# Fitting an antibody to a Ruminococcus helix-turn-helix protein

A surface that mixes charged, polar and oily groups poses an awkward chemical problem. A binder has to cover the greasy parts while compensating any polar group it takes away from water. Here that surface belongs to a helix-turn-helix transcriptional regulator from Ruminococcus, and the binder is an antibody Fv.

Target sequence: MPAKKITANDVISKRLRSIRAGNDITQAKIAKRLSMTQTAVSRWERQFGTMNAEQIVTYCKIIGANPEEIFAEYCRERSVRR

Starting antibody: VH: QVQLVQSGAEVKKPGSSVKVSCKASGGTLSKFVISWVRQAPGQGLEWMGWINPLVGYINYAQKFQGRVIITADESSNTAYMELNSLKSEDTAVYYCAKIKAIYDDDDFLEFIGALDIWGQGTMVTVSS VL: DIVLTQTPLSLPVSLGDQASISCRSSQSLLDDDGDNLLHWYLQKPGQSPKLLIYKASNRESGVPDRFSGSGSGTDFTLKISRVEAEDLGVYFCSQKYEDGPITFGAGTKLELK

The two are predicted to dock like this:
Amino acid sequence: MPAKKITANDVISKRLRSIRAGNDITQAKIAKRLSMTQTAVSRWERQFGTMNAEQIVTYCKIIGANPEEIFAEYCRERSVRR
Amino acid sequence: QVQLVQSGAEVKKPGSSVKVSCKASGGTLSKFVISWVRQAPGQGLEWMGWINPLVGYINYAQKFQGRVIITADESSNTAYMELNSLKSEDTAVYYCAKIKAIYDDDDFLEFIGALDIWGQGTMVTVSS
Amino acid sequence: DIVLTQTPLSLPVSLGDQASISCRSSQSLLDDDGDNLLHWYLQKPGQSPKLLIYKASNRESGVPDRFSGSGSGTDFTLKISRVEAEDLGVYFCSQKYEDGPITFGAGTKLELK
Repeated sequence: MPAKKITANDVISKRLRSIRAGNDITQAKIAKRLSMTQTAVSRWERQFGTMNAEQIVTYCKIIGANPEEIFAEYCRERSVRR
Repeated sequence: QVQLVQSGAEVKKPGSSVKVSCKASGGTLSKFVISWVRQAPGQGLEWMGWINPLVGYINYAQKFQGRVIITADESSNTAYMELNSLKSEDTAVYYCAKIKAIYDDDDFLEFIGALDIWGQGTMVTVSS
Repeated sequence: DIVLTQTPLSLPVSLGDQASISCRSSQSLLDDDGDNLLHWYLQKPGQSPKLLIYKASNRESGVPDRFSGSGSGTDFTLKISRVEAEDLGVYFCSQKYEDGPITFGAGTKLELK
């Protein structure tokens, strides 16, 4: 595996996967509820910073995360890591 | 109350294209999954594809892949379906329809793959 | 694609009769949440289809209680307890299973004898 700089997206991706798995929610269930594909859900989890505000709120509510807390974590990680 | 209003009937020649509009009122298009379904005269219903603006996802029926373009313009609250390379067998009424969404006290829960609101239909006639 | 087979294709009735329409799916429509992803529509002449029943048995708002849906897995039934004139038209079943395409049955025309 190539050695790459850890980004804010990488940190948030791990955080989101942990919350989702801890609440027994699969990517397939999210895809079904949102009428999208499991591949598209996986892309959201890997690329949090590309989601718009409505997508963040919707995704976080489904997995049982607080969107304000997640976005604040993203902003902090982004400012530290660039 | 959500309503979907479609553009008017069209007469087209083989090989041309048609673009049908579907304007939503009583709701915000970006929160809807809009499906396109057609019905040839005296025939059944045939799904063409849907657009989910919330997630930026478009799914086309395999039969129409490469000929159909489905888009949404959030600023005008309007979805569009464009069908290219028209043939006489494309003569049909084209419907837009909204996928049903379930809420719990204003909280979105899920989309159900039932079509709960339909536009009035747009007749497209393809003749040489 | 999931094929839906409706029977009968034509159903002549008298007003006040009970009517029963069958829809059979080429594969199970039961999902991992226990929901049957089969839906019913009525299309009156010259009109758009109207949703009657979603997830096999749930009546859409505004649909009279004389309409009922039942079934599970591959076999589904729509019943009308007492047919009224406004119930005449073509009934379609449809399905949307996971991220697959929406498909429809061929329709059942409910018409007067």

All structures and binding outcomes here are inferred by computation, not observed in experiments. Antibody residues are labeled heavy or light and numbered sequentially along each chain. Each design is built on and compared with the best so far, called the reference. The first reference is the starting antibody, which the model cannot place reliably on the target.

## Heavy Leu54Phe + Phe111Ile, light Asp31Glu + Asp33Ser

This design ranks worse and is dropped. The binding arrangement is uncertain both before and after the swaps, so contacts cannot explain why.

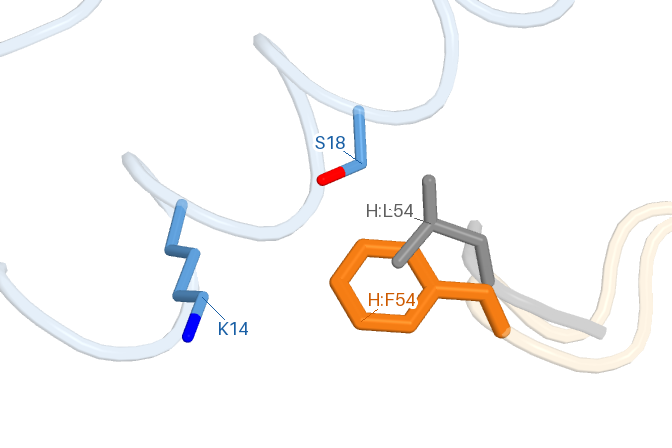
Heavy Leu54Phe near target Lys14 and Ser18, with the old binder overlaid on the new pose; old side chains are gray, new ones orange and target residues blue. In every panel, a dashed line is a polar contact in that particular model; some don't hold up in repeat predictions, and the text doesn't count them.

## Heavy Gly56Ser + Phe108Trp + Leu109Arg + Glu110His

These swaps are predicted to bind far better and become the reference. A defined pose emerges, with heavy Trp108 resting against target Lys29 and Arg33, and heavy His110 against target Lys32. Lysine and arginine have long hydrocarbon stems that can support a ring. Heavy Ser56 only grazes target Asn52 and Gln55, as heavy Arg109 does target Arg33. No single swap can take the credit.

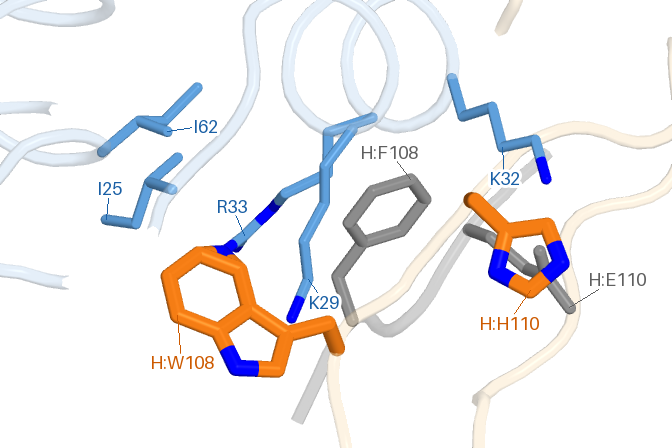
Heavy Phe108Trp + Glu110His near target Lys29, Lys32 and Arg33, with the old binder overlaid on the new pose.

## Heavy Val55Ile

Isoleucine ranks better and is kept. Valine at this CDR-H2 position touches target Trp44, Gln55 and Thr58. One carbon larger, isoleucine trades the Gln55 packing for target Leu34 and Met36, while its backbone still hydrogen-bonds to Gln55. Fuller coverage of this hydrophobic patch probably outweighs the contact lost between heavy Leu54 and target Glu54.

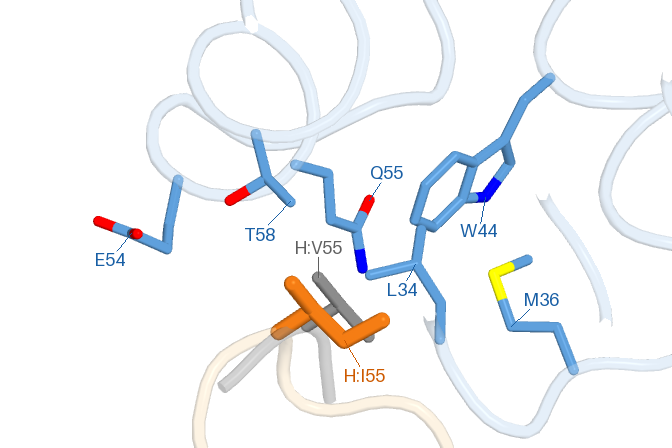
Heavy Val55Ile among target Leu34, Met36, Trp44 and Thr58.

## Heavy His110Ile

This swap is computed to be favorable and joins the reference. Histidine lies against target Lys32 alone, whereas isoleucine also reaches target Arg33. A branched, nonpolar side chain may fit their stems better.

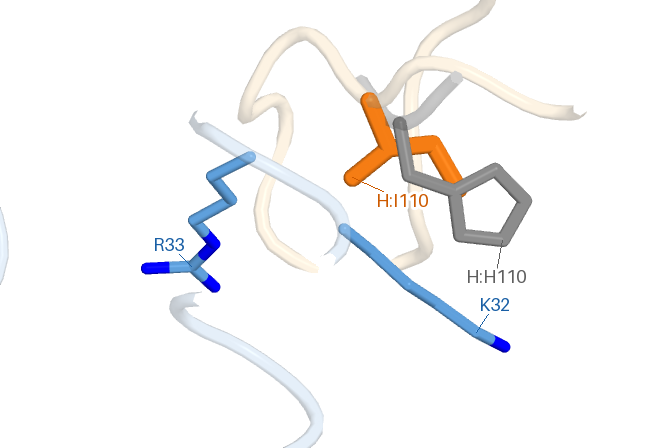
Heavy His110Ile beside target Lys32 and Arg33.

## Heavy Asp106Tyr + Phe111Tyr, light Asp31Phe + Asp99Asn

The combination ranks far worse and is discarded. Heavy position 106 loses its salt bridges to target Lys29 and Arg33. Light Phe31 replaces a bridge to target Lys32 with packing there and on target Ala28, although light Asp35 picks up that bridge. Heavy Tyr111 and light Asn99 preserve their predecessors' contacts. Removing negative charge near a basic helix is a plausible cause.

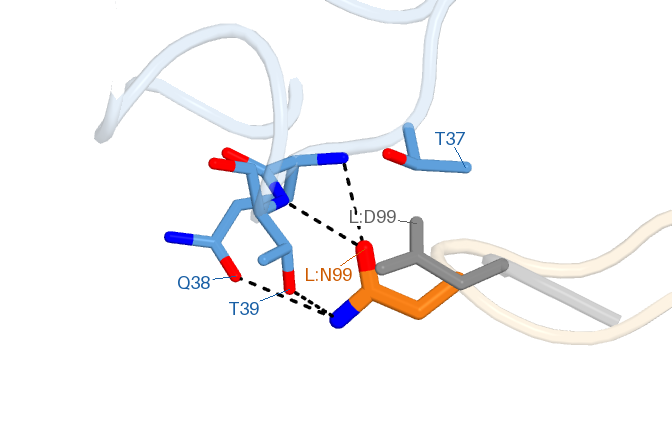
Light Asp99Asn beside target Thr37, Gln38 and Thr39.

## Light Asp31Phe + Asp99Pro

By the model, this pair is far less likely to bind, so the reference stands. Light Asp99, in CDR-L3, hydrogen-bonds to the backbone of target Gln38 and Thr39 and to the Thr39 side chain. Proline makes none of these bonds and just leans on target Thr37. Light Phe31 again gives up the salt bridge to target Lys32, so both swaps may contribute.

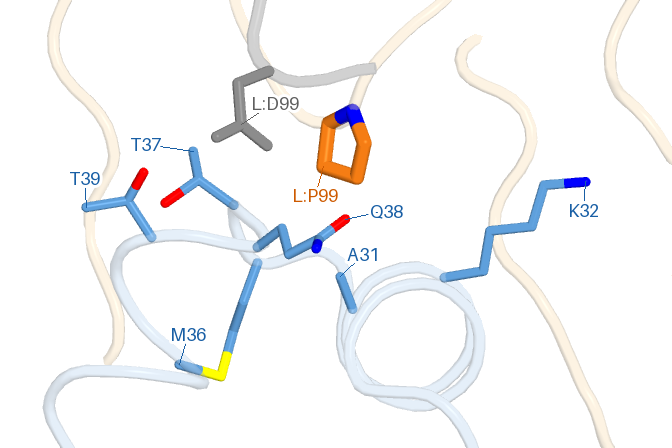
Light Asp99Pro with target Thr37, Gln38 and Thr39.

## Heavy Asn52Arg + Leu54Val + Ile55Asn + Tyr57Arg

This design ranks far worse and is set aside, with no reliable pose. In the reference, heavy Asn52 hydrogen-bonds to the backbone of target Leu34, heavy Leu54 touches target Glu54, and heavy Ile55 and Tyr57 both meet target Met36. Charged and polar replacements probably suit this largely oily patch poorly.

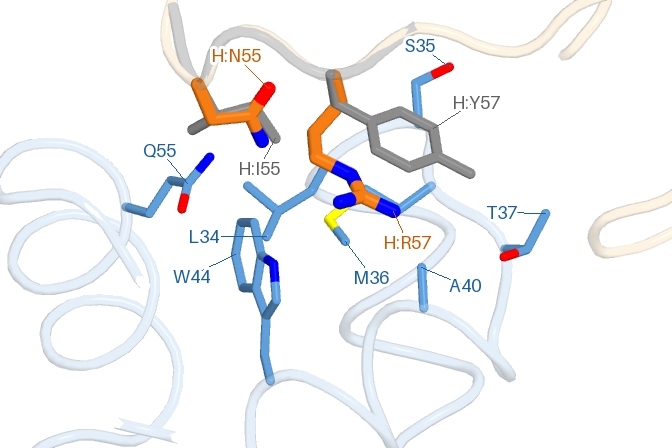
Heavy Ile55Asn + Tyr57Arg overlaid on the earlier pose, near target Leu34, Met36 and Trp44.

## Heavy Tyr57Gln

Glutamine is computed to be strongly unfavorable, so tyrosine stays. Tyrosine both covers target Met36 and Ala40 and hydrogen-bonds to the backbone and side chain of target Thr37. Glutamine retains only the Met36 contact, suggesting that polarity alone cannot replace a rigid ring tipped with a hydroxyl. Contacts around target Lys32 and Arg33 also shift.

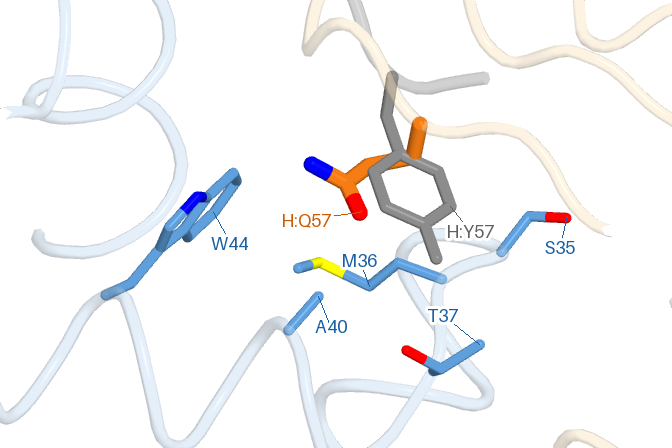
Heavy Tyr57Gln beside target Met36, Thr37 and Ala40.

## Heavy Tyr57Arg

Arginine on its own is predicted to bind far worse and is not kept. The model no longer settles on a pose. A flexible, charged side chain apparently cannot reproduce tyrosine's fit over target Met36, Thr37 and Ala40.

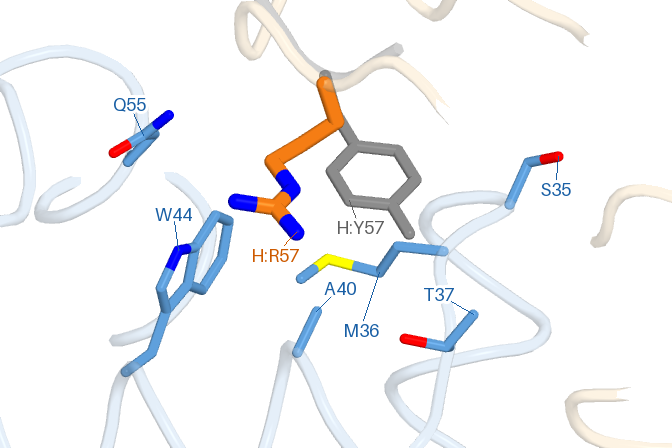
Heavy Tyr57Arg with target Met36, Thr37, Ala40 and Trp44.

## Light Asp99Gly

This swap ranks worse, leaving aspartate in place. Glycine merely brushes target Met36 and Thr37, and the hydrogen bonds to target Gln38 and Thr39 disappear. Those residues sit near the start of a helix, where exposed backbone NH groups often welcome a carboxylate. That may be aspartate's advantage.

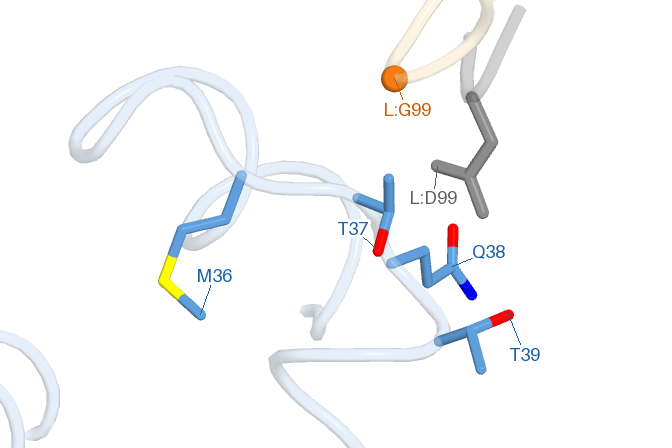
Light Asp99Gly near target Met36, Thr37, Gln38 and Thr39.

## Heavy Tyr57Gly + Asp106Arg

The pair is computed to be highly unfavorable and is dropped. Without a dependable new pose, the only clues are the old contacts: glycine removes the ring covering target Met36, and arginine puts positive charge where aspartate pairs with target Lys29 and Arg33.

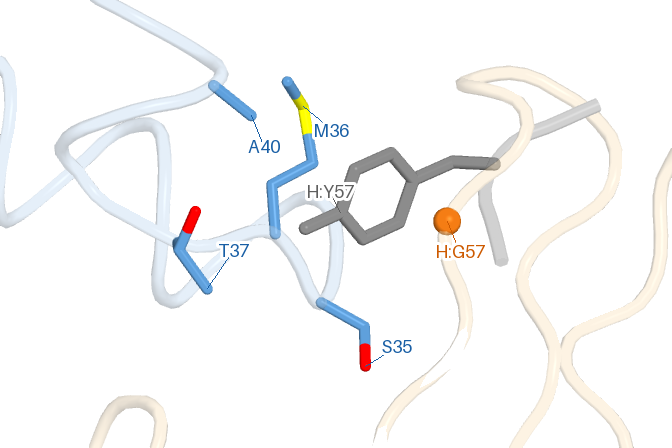
Heavy Tyr57Gly beside target Met36, Thr37 and Ala40.

## Light Asp33Arg + Leu37Ile

This design is more likely to bind, by the model, and becomes the reference. The contacts do not explain the gain. Light position 33 loses a salt bridge to target Lys32 and brings a positive charge near target Lys29, which would ordinarily repel it. Light position 37 makes no lasting target contact before or after.

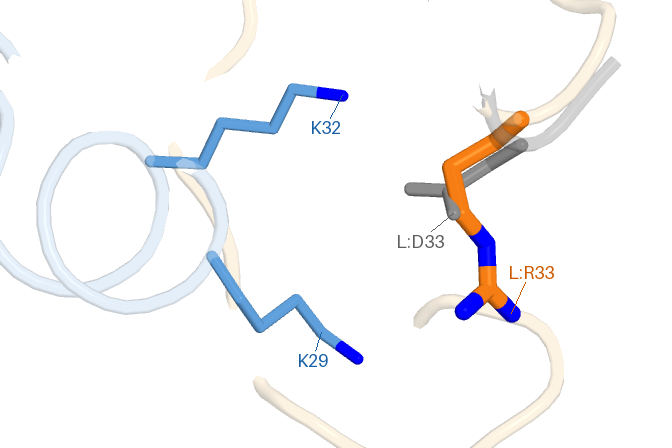
Light Asp33Arg near target Lys29 and Lys32.

## Heavy Phe111Arg, light Asp99Gln

These swaps rank far worse and are left behind. Heavy Arg111 keeps the backbone-to-backbone hydrogen bond with target Lys32, but exchanges the ring's packing on target Arg33 and Ser35 for a bond to the Arg33 backbone. Light Gln99 loses the bonds to target Thr39, and heavy Tyr57 loses its bond to the target Thr37 side chain. Any of these losses could matter.

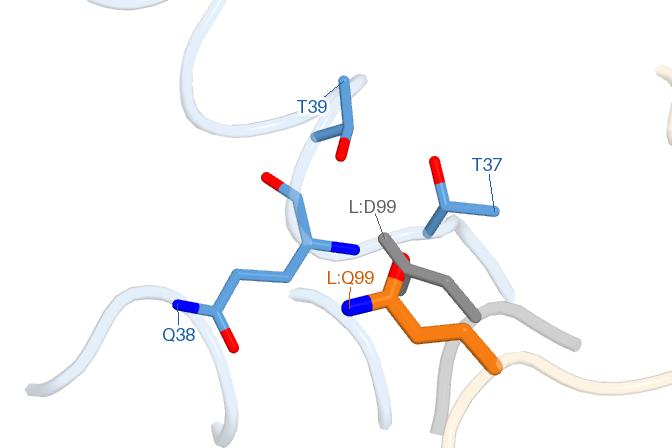
Light Asp99Gln beside target Thr37, Gln38 and Thr39.

## Heavy Trp108Val, light Asp99Thr

Predicted binding is far worse, and the reference holds. Heavy Trp108 spans target Ile25, Lys29, Arg33 and Ile62, of which valine reaches only Arg33. Light Thr99 touches target Thr37 but lacks aspartate's hydrogen bonds. The costs of the two swaps cannot be separated.

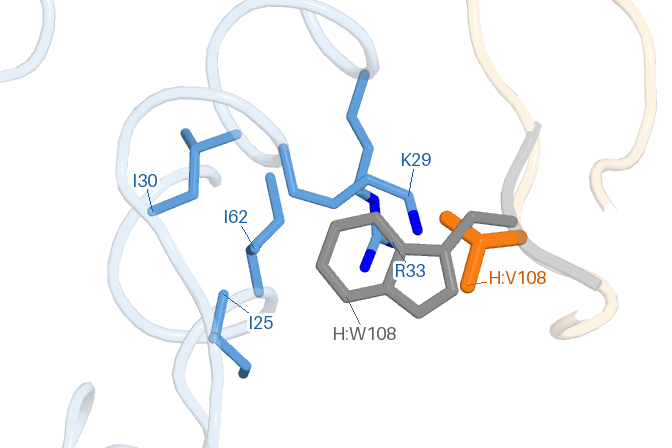
Heavy Trp108Val among target Ile25, Lys29, Arg33 and Ile62.

## Heavy Leu54Met + Tyr57Ile

This pair ranks far worse and is not adopted. Heavy Met54 only skims target Glu54 and Thr58. Heavy Ile57 meets target Met36 and Trp44, but loses target Ala40 and the hydrogen bonds to target Thr37. Hydrophobic contact alone seems a poor substitute for tyrosine, though methionine may share the blame.

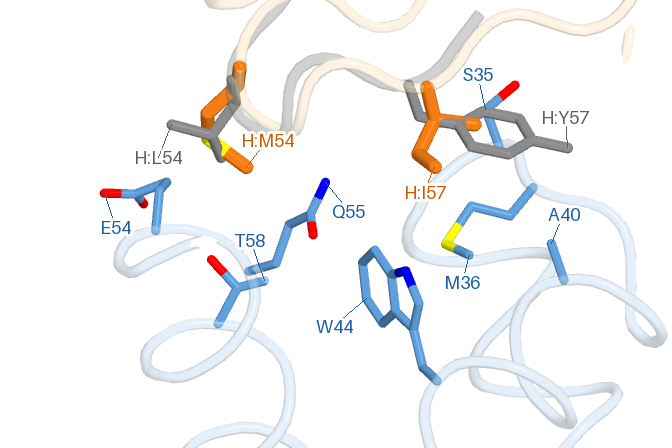
Heavy Leu54Met + Tyr57Ile near target Met36, Trp44, Glu54 and Thr58.

## Heavy Asp106Tyr, light Asp99Val

The model finds this design far less likely to bind, and it is discarded. Its pose is uncertain, but the swaps remove the carboxylates that engage target Lys29 and target Gln38 and Thr39, perhaps loosening separate parts of the interface at once.

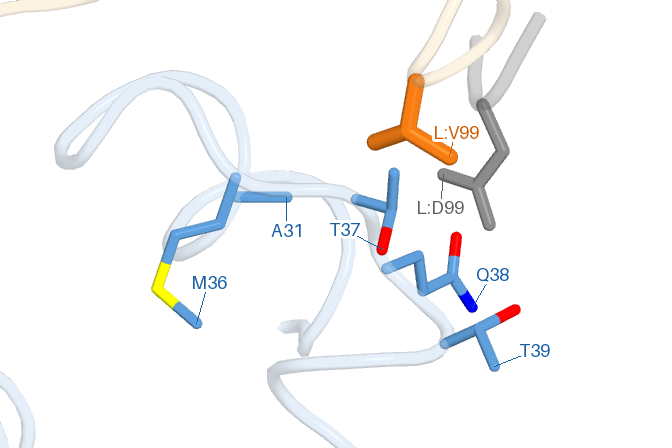
Light Asp99Val overlaid on the earlier pose, near target Thr37, Gln38 and Thr39.

## Heavy Trp108Asp

Aspartate ranks about the same, so the reference keeps tryptophan. Contact with target Ile25 and Ile62 vanishes, but salt bridges form with target Lys29 and Arg33, and heavy Arg109 no longer sits close to the latter's positive charge. Charge pairing, along with added packing by heavy Ile110 and Phe111, appears to offset the missing ring.

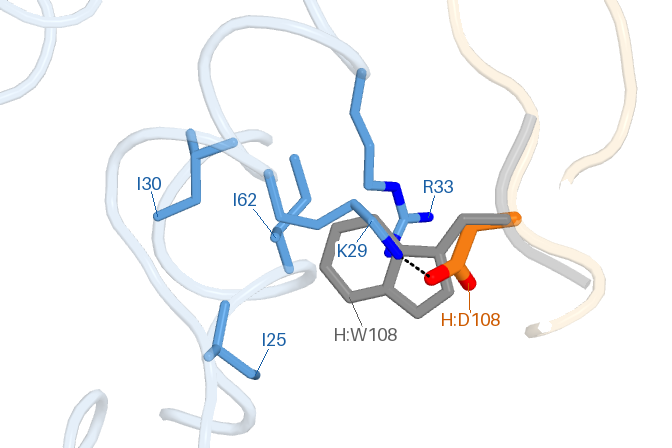
Heavy Trp108Asp among target Ile25, Lys29, Arg33 and Ile62.

## Heavy Ser56Asn + Asp104Ala + Asp106Asn, light Asp32Asn

This set is computed to be unfavorable and is not carried forward. Heavy position 56 stays at the fringe of the interface. Heavy positions 104 and 106 lose their salt bridges to target Lys29, as light position 32 does to target Lys32. The missing charges are the likeliest explanation.

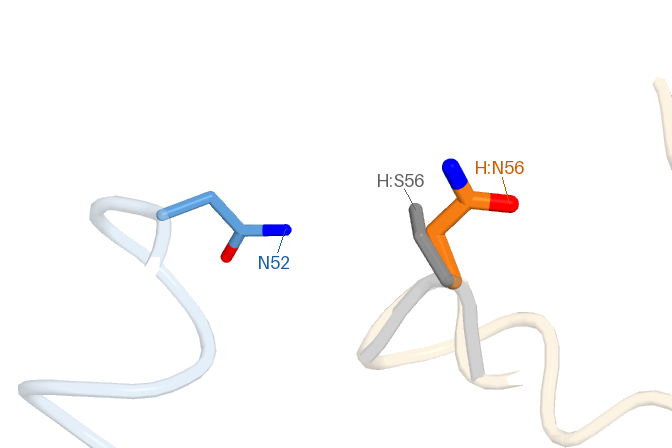
Heavy Ser56Asn beside target Asn52.

## What this target wants from a binder

The best design is the one completed by light Asp33Arg + Leu37Ile. Relative to the start, it also carries heavy Val55Ile + Gly56Ser + Phe108Trp + Leu109Arg + Glu110Ile. It is predicted to bind far better than the starting antibody, with a confidently modeled interface.

Final antibody: VH: QVQLVQSGAEVKKPGSSVKVSCKASGGTLSKFVISWVRQAPGQGLEWMGWINPLISYINYAQKFQGRVIITADESSNTAYMELNSLKSEDTAVYYCAKIKAIYDDDDWRIFIGALDIWGQGTMVTVSS VL: DIVLTQTPLSLPVSLGDQASISCRSSQSLLDDRGDNILHWYLQKPGQSPKLLIYKASNRESGVPDRFSGSGSGTDFTLKISRVEAEDLGVYFCSQKYEDGPITFGAGTKLELK

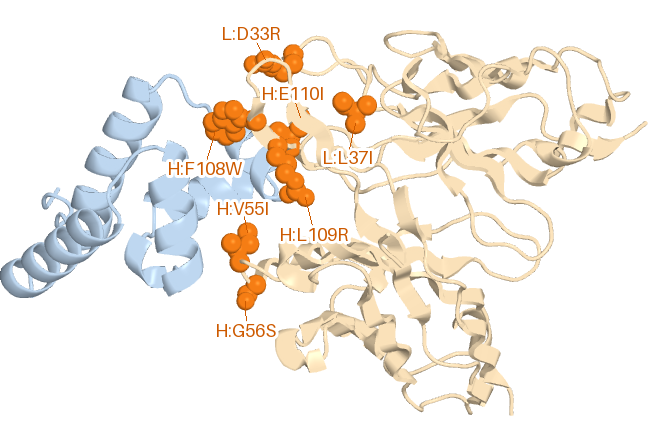
The whole final complex, with the target pale blue, the binder pale orange and side chains that differ from the start as orange spheres.

The predictions favor hydrophobic cover around target Met36: isoleucine at heavy 55, and tyrosine at heavy 57, where it also hydrogen-bonds to target Thr37. Heavy Trp50, Asn52 and Phe111 bond to the neighboring target backbone. At light 99, they favor aspartate facing target Gln38 and Thr39.

Along the basic helix, the favored arrangement pairs aspartates at heavy 104 and 106 with target Lys29, and those at light 31 and 32 with target Lys32, though the evidence comes from combined swaps. Isoleucine suits heavy 110, while heavy 108 accepts either tryptophan's broad ring or aspartate's charge.

By the model, the moves to avoid are replacing heavy Tyr57 or light Asp99 and stripping away several acidic groups together. Still, not every salt bridge is needed, since the best design gives up the one at light 33.